# Side chain by side chain: a nanobody against Stage V sporulation protein S

A glutamate near the end of a helix stands out on this face of Stage V sporulation protein S, offering a charged tip for hydrogen bonds and a carbon stem to lean against. Small helix residues and an exposed strand edge complete the site. Nothing here is measured: every structure and outcome is a prediction.

Target: MEVLKVSAKSNPNSVAGALAGVLREKGCAEMQAIGAGALNQAVKAVAIARGFVAPSGVDLICIPAFTDILIDGEERTAIKLIVEPR

Starting nanobody: QVQLQESGGGLVQPGGSLRLSCAASGFTFSDYGMSWVRQAPGEGREWVSYILRKGSFTYYADSVKGRFTIARDNVKNTLYLLMDSLKSDDTAVYYCARAPSYIVIPPFDDDVDVWGQGTQVTVSS

Predicted starting complex, target first:
């Protein structure tokens, strides 16, 4: 599973381009976001990516879940978004 | 042994062009995203461009957008940077860099797991 790490400072258009690329190459993707700002950018990126892939007949779904990730040896709770075609 | 070896640097006049190459060995090249990073004398490192493992996505810093093109050949295990319309501000050591197994756009220094040795690009009249 390809993992995209998203921050509050991420540009949603750029993340959406990367997300569409991952979907084209692997068929599914995981996005990870810690905190509300990062999650906002991740969700915006999914919405933008739906527009990028719609002409190819692809319709994306997004499944949120909690996950714990390690940052500098410390566990942090993050939201992961599993993105895949319907 | 994981290695990244850059070539193609040199002296060029403003407005000129160069093509940098990066030969990769010791790992499965097509499994990794790749970047070009540059460092001017006395400056910090500046991320220049990124390409996804199969090339379906490319990203460029605003300072080089429209002038530089990143490309890869996964058969030859080679990363390229085509630099057009060069300016004096482009003078730097250019490094080939391997991204980790996750994707951050643009990557930071912490998000590079292997660095090349660098190739000097000098743009002067």
């Amino acid at each position: 599973m390809e993992v995209l790490k998203v921050s509050a400072k991420s540009n949603p258009n750029s993340v959406a381009g990367a997300l569409a690329g991952v979907l084209r190459e692997k068929g599914c993707a995981e996005m990870q976001a810690i905190g509300a700002g990062a999650l906002n950018q991740a969700v915006k990126a999914v919405a933008i990516a739906r527009g990028f892939v719609a002409p190819s007949g692809v319709d994306l779904i997004c499944i949120p879940a909690f996950t714990d990730i390690l940052i500098d040896g410390e566990e942090r709770t993050a939201i992961k978004l599993i993105v895949e075609p319907r | 042994q994981v290695q990244l070896q850059e070539s193609g640097g040199g002296l060029v006049q403003p407005g000129g062009s160069l093509r940098l190459s990066c030969a990769a060995s010791g790992f499965t090249f097509s499994d990794y995203g790749m970047s070009w990073v540059r460092q001017a004398p006395g400056e910090g490192r500046e991320w220049v461009s990124y390409i996804l493992r199969k090339g379906s996505f490319t990203y460029y810093a605003d300072s080089v957008k429209g002038r530089f093109t990143i490309a890869r050949d996964n058969v030859k295990n080679t990363l390229y940077l085509l630099m057009d319309s060069l300016k004096s501000d482009d003078t730097a050591v250019y490094y080939c860099a391997r991204a980790p197994s996750y994707i951050v756009i643009p990557p930071f220094d912490d998000d590079v797991d292997v660095w090349g040795q660098g190739t000097q690009v000098t743009v002067s009249s």

Numbering runs sequentially along each chain, without an antibody scheme. The binder's CDR2 loop meets the target helix from S14 to E25, while its CDR3 follows the target strand from V3 to K5. Every substitution is in the binder, and each mutant is built on, and compared with, the best design so far.

## R53A, S56R, Y102G and I103P

R53 forms a salt bridge with target E2, S56 hydrogen-bonds to target E25, Y102 lies against the strand, and I103 pairs with it backbone to backbone. Following these substitutions, predicted binding is greatly reduced, and no reliable complex emerges. Proline lacks the amide hydrogen used in strand pairing, making I103P one plausible cause.

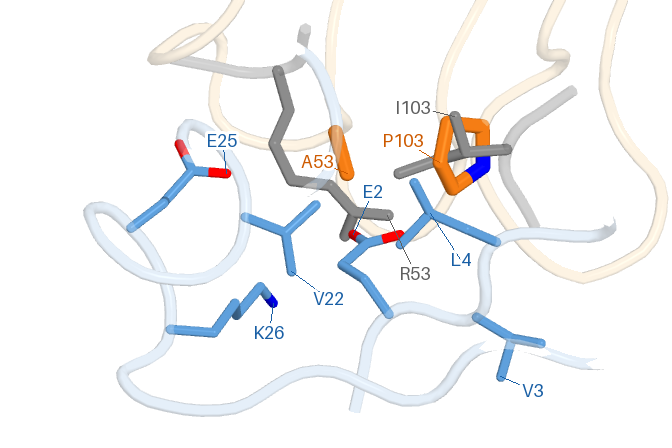
I103P and R53A near target E2, V3 and L4, with old side chains gray, new ones orange and target residues blue. Dashes in these pictures mark polar contacts in a single prediction; the discussion ignores those that don't recur across predictions.

## Y59W

Y59 rests against target S14. With Y59W on the binder, modelled affinity roughly matches the starting design, which stays in place. Tryptophan only grazes S14, so its extra bulk seems to go unused.

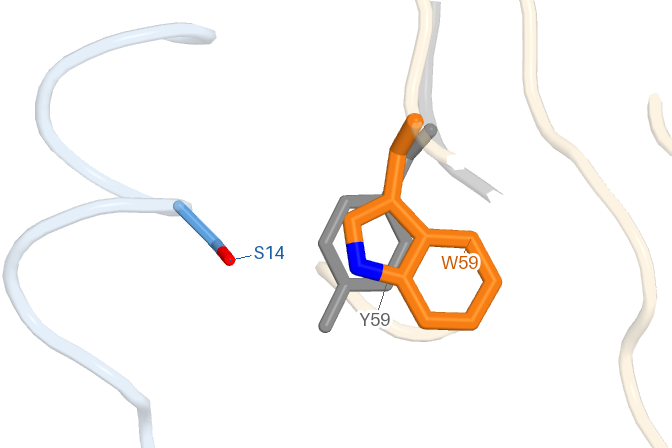
Y59W beside target S14.

## S101N and V104I

S101 brushes target E2, and V104 leans on target K5. Under this pair, expected affinity drops sharply. The mutant has no dependable placement, and the contacts do not explain why such modest changes cost so much.

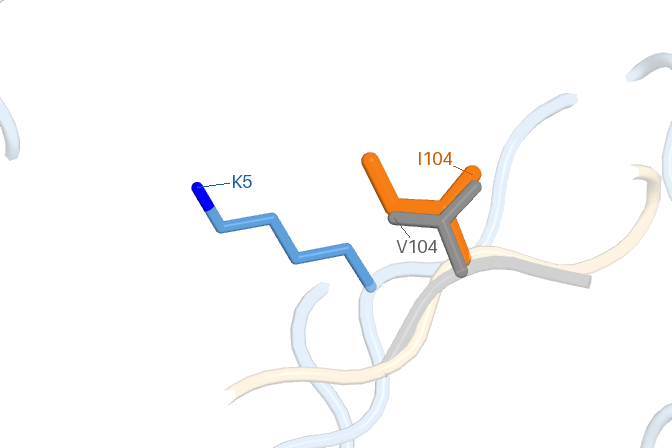
V104I beside target K5.

## G33H

G33, in CDR1, makes no lasting target contact. Following G33H, predicted binding is greatly enhanced, and this becomes the best design so far. Histidine hydrogen-bonds to target E2, probably helping by reaching a carboxylate that glycine cannot.

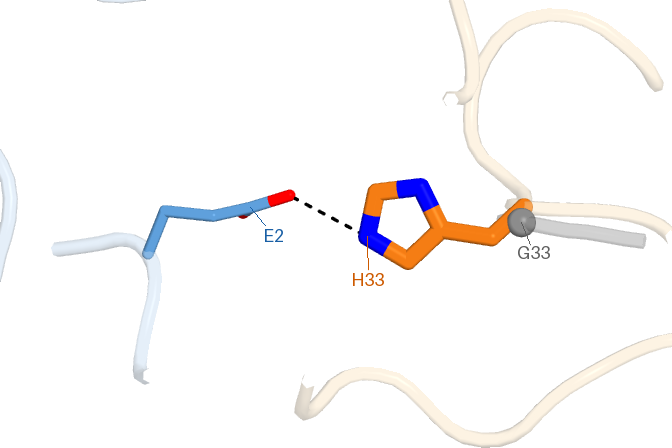
G33H beside target E2.

## H33A, S101E, Y102G and I105L

H33 bonds to target E2, which S101 skims; Y102 covers target V3 and K5, and I105 meets target S14. This mutant's computed affinity is far below the best design so far, with no convincing binding geometry. Losing the histidine bond and tyrosine ring may both contribute.

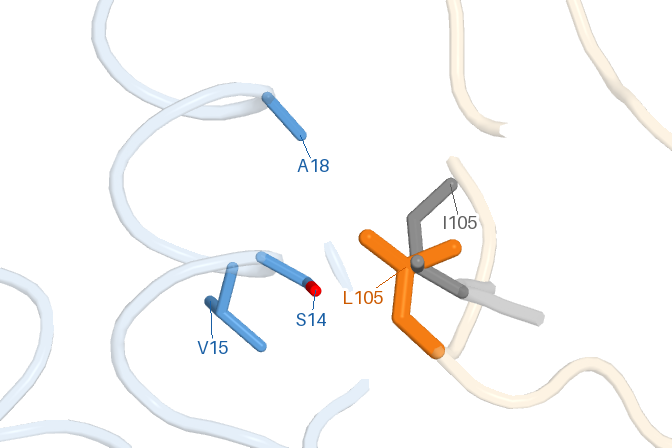
I105L near target S14, V15 and A18.

## K54G

K54 lies against target E25 and bonds to it through its own backbone. Under K54G, predicted affinity holds about steady, and the mutant is not kept. The backbone bond survives, and binder S56 gains a bond to the target G21 backbone, so the lysine side chain looks dispensable.

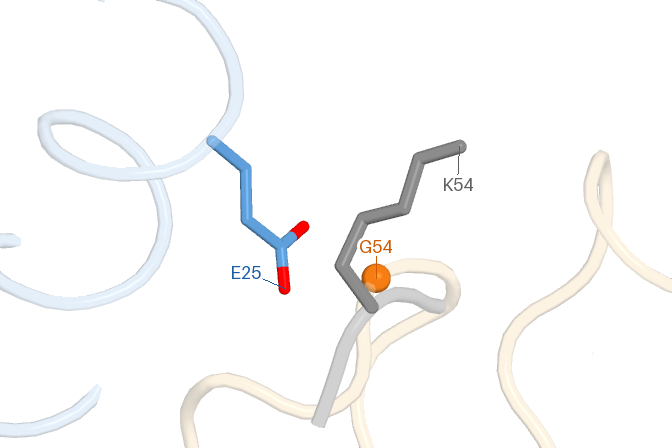
K54G beside target E25.

## K54G, S56F, Y59W and F108D

K54 and S56 both bond to target E25, Y59 meets target S14, and F108 has no stable target partner. Following these substitutions, modelled binding is enhanced, and all four carry forward.

F56 spreads over target G21, V22 and E25, W59 skims target S14, and G54 and D108 make no steady contact. Binder H33 loses its bond, and binder L52 loses helix contacts. Target G21 leaves room for a ring, which may compensate, but no substitution can be credited alone.

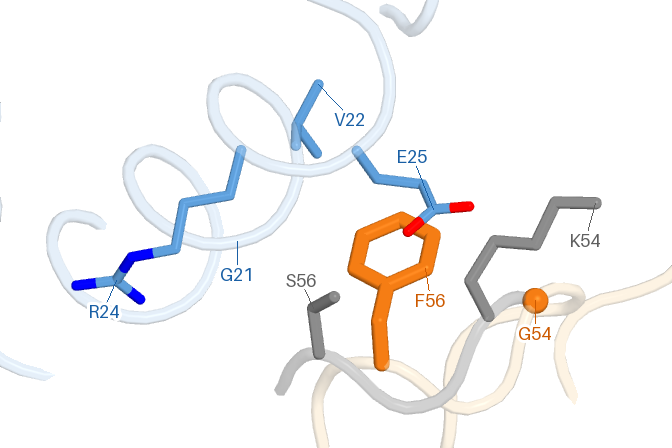
S56F and K54G near target G21, V22, R24 and E25.

## I103M

I103 nestles against target E2 and L4 while its backbone pairs with target V3 and K5. With methionine here, predicted affinity is much lower than in the best design so far. No trustworthy complex forms. A long, flexible side chain may support the strand pairing less well than branched isoleucine.

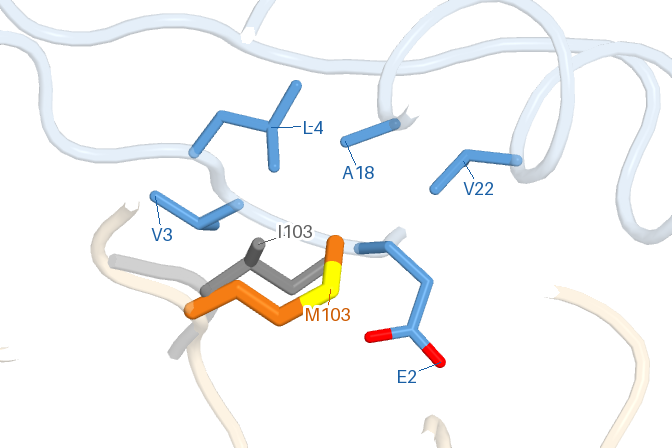
I103M near target E2, V3, L4, A18 and V22.

## F56Y, F57L, Y102E and V104W

F56 and F57 cover the target helix, Y102 contacts target V3 and K5, and V104 just reaches that lysine. Under these substitutions, expected affinity falls steeply. The binder's placement is uncertain, perhaps because its helix and strand contacts are disturbed together.

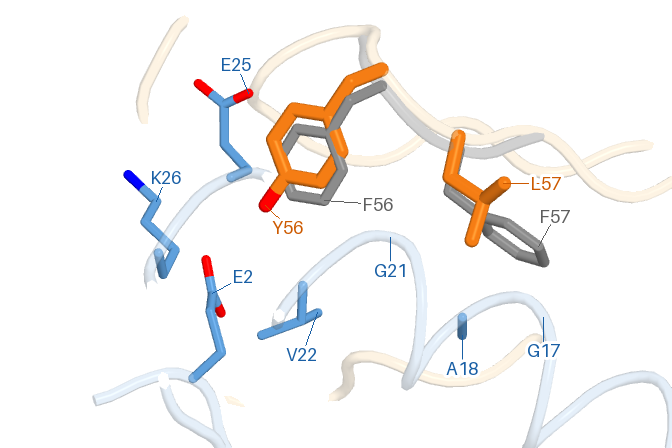
F56Y and F57L, overlaid on the earlier design's pose, near target G17, A18, G21 and E25.

## F56G, F57R, Y102R and I103P

F56 sits over target G21, F57 over target G17 and A18, and Y102 and I103 along the strand. Following this set, computed binding is greatly reduced, with no credible docking. Stripping three rings and placing proline in the paired strand probably undermines both loops.

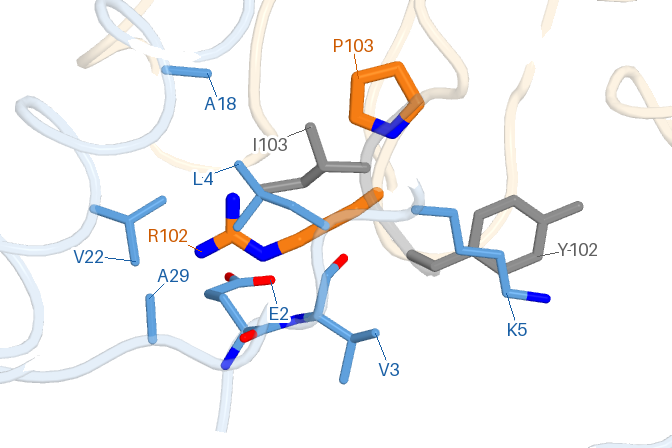
I103P and Y102R, overlaid on the earlier design's pose, near target E2, V3, L4 and K5.

## R53S, S101D, Y102F and I103L

R53 pairs its charge with target E2, S101 grazes the same residue, and Y102 and I103 hold the strand. For this mutant, predicted affinity decreases relative to the best design so far.

The binder shifts: D101 forms a salt bridge with target K5, F102 reaches target V6, S7 and I71, and S53 hardly meets target E2. L103 keeps its backbone pairing with target K5 but loses that with V3. The new contacts apparently fail to make up for the original alignment.

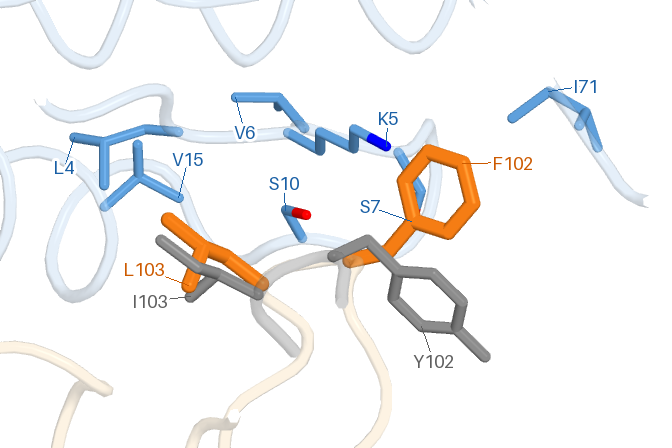
I103L and Y102F near target L4, K5, V6 and I71, with the old binder overlaid on the new pose.

## R53S and P100R

R53 has its salt bridge to target E2, while P100 makes no lasting target contact. Under this pair, modelled affinity goes up, giving a new best design so far.

S53 lightly touches target E2 and E25, and R100 finds no steady partner. Elsewhere, binder H33, L52 and G54 regain contact with target E2, G21 and E25 respectively, while F56 leaves target V22. The benefit may be indirect, and either substitution could be responsible.

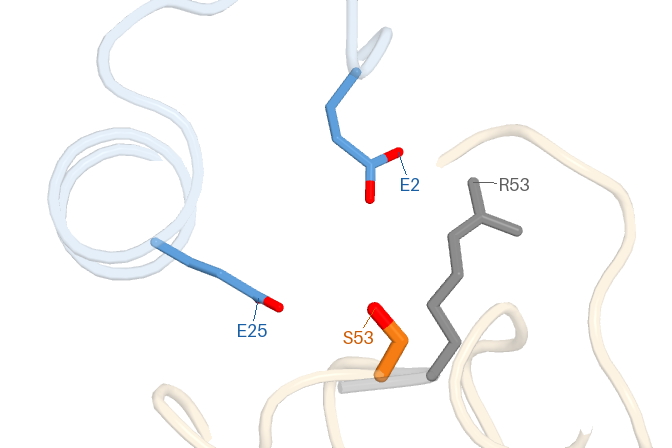
R53S near target E2 and E25.

## H33G, F56S, Y102G and V104I

H33 bonds to target E2, F56 covers the helix, Y102 lines the strand, and V104 brushes target K5. Following these substitutions, predicted binding is sharply reduced. S56 hydrogen-bonds to the helix and I104 presses on target K5, but G33 loses its partner and G102 scarcely reaches target V3. Those losses likely outweigh the gains.

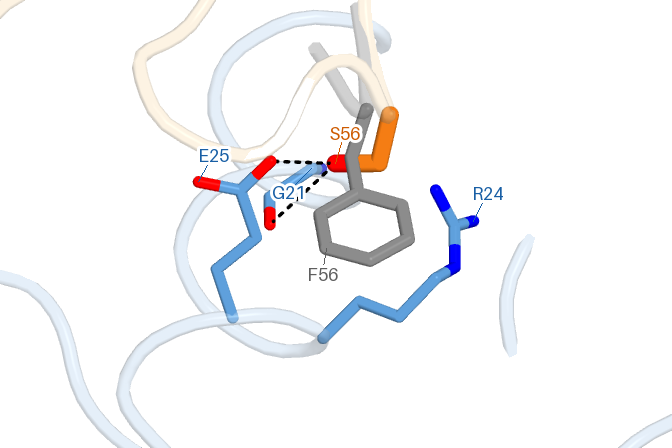
F56S near target G21, R24 and E25.

## G54R, F56G, F57E and V104T

G54 bonds to target E25, both phenylalanines lie on the helix, and V104 skims target K5. This mutant's expected affinity is far below the best design so far, and its position is unresolved. Replacing the rings with glycine and a charge plausibly removes nonpolar cover from the helix.

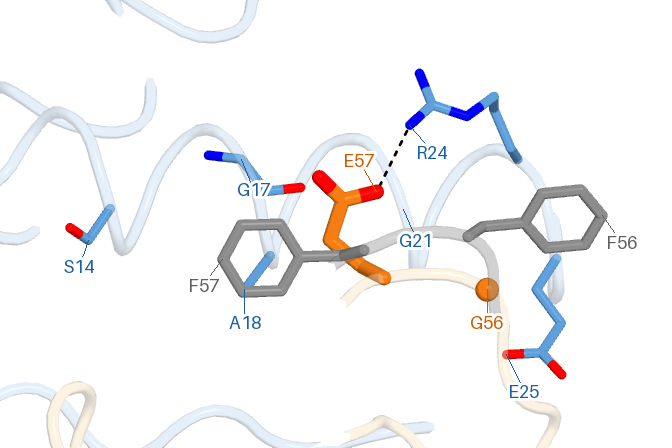
F57E and F56G near target S14, G17, A18, G21 and E25.

## F56R

F56 contacts target G21, R24 and E25. Under F56R, computed affinity goes down. Arginine still meets R24 and E25 but leaves G21, and its positive charge may sit poorly beside target R24.

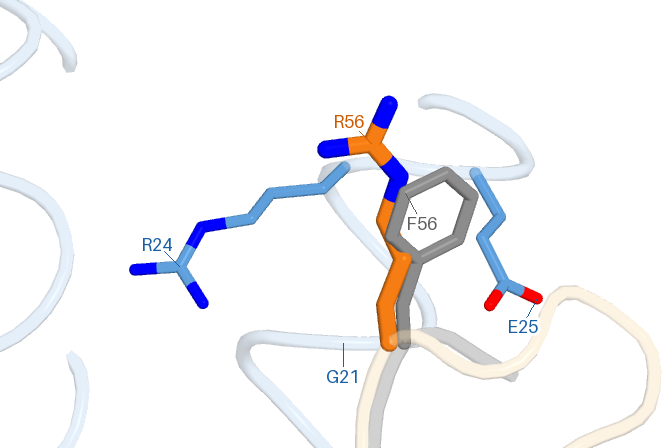
F56R near target G21, R24 and E25.

## F56S

The F56 ring again starts against target G21, R24 and E25. Following F56S, predicted binding is essentially unaltered, and phenylalanine stays. Serine hydrogen-bonds to target E25 and the G21 backbone, suggesting that polar bonds can stand in for the ring's packing.

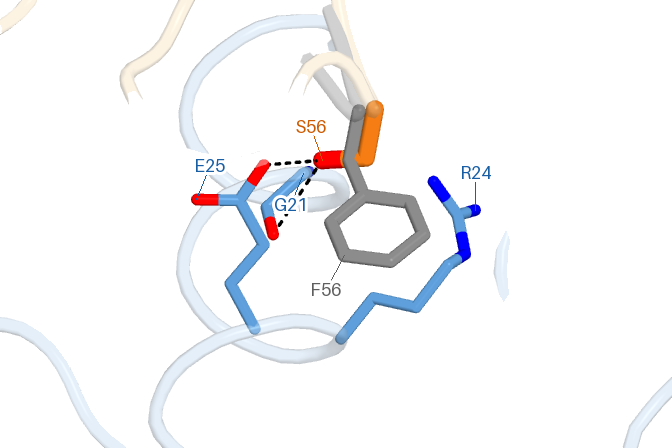
F56S beside target G21, R24 and E25.

## G54K, F56S, A99L and Y102G

G54 and F56 engage target E25, A99 has no steady target contact, and Y102 covers target V3 and K5. With these on the binder, modelled affinity decreases relative to the best design so far.

K54 and S56 bond to the helix, L99 finds no partner, G102 only grazes the strand, and binder I105 loses target A18. Since exchanging lysine and glycine at 54, or phenylalanine and serine at 56, changes little alone, Y102G is the likeliest cause, though A99L could contribute.

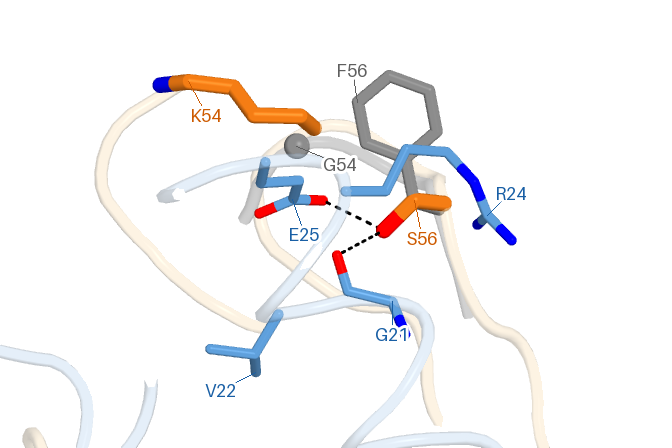
F56S and G54K near target G21, V22, R24 and E25.

## What this target wants

The best design overall carries G33H, R53S, K54G, S56F, Y59W, P100R and F108D. Its interface is confidently modelled, and its predicted binding is far better than the start's.

Final nanobody: QVQLQESGGGLVQPGGSLRLSCAASGFTFSDYHMSWVRQAPGEGREWVSYILSGGFFTWYADSVKGRFTIARDNVKNTLYLLMDSLKSDDTAVYYCARARSYIVIPPDDDDVDVWGQGTQVTVSS

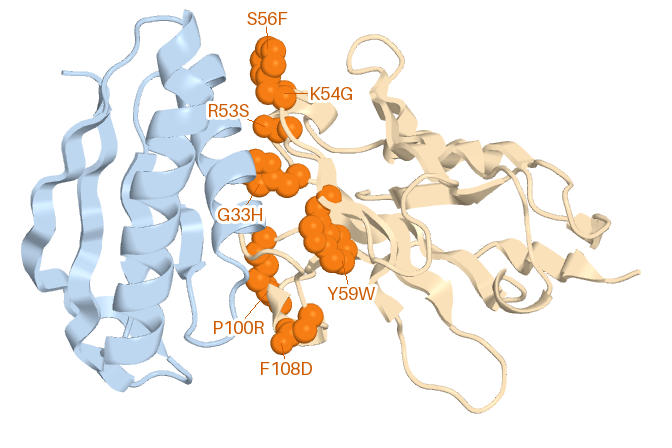
The whole final complex, with the target pale blue, the binder pale orange and side chains that differ from the start as orange spheres.

Along the strand, the predictions favor isoleucine at binder position 103, paired backbone to backbone with target V3 and K5, and tyrosine at 102 lying across them. At binder position 33, they favor a histidine that hydrogen-bonds to target E2, the clearest gain from a single substitution.

On the helix, the favored design places binder F57 over target S14, G17 and A18, with nonpolar support from binder L52 and I105, although none is tested alone. Binder position 56 accepts phenylalanine or serine, both of which engage target G21 and E25. Position 54 bonds to E25 through its backbone and needs no side chain.

The predictions argue directly against methionine at 103 and arginine at 56. With less certainty, because the substitutions come in groups, they also disfavor proline at 103, removing the rings at 57 or 102, and replacing S101 or V104.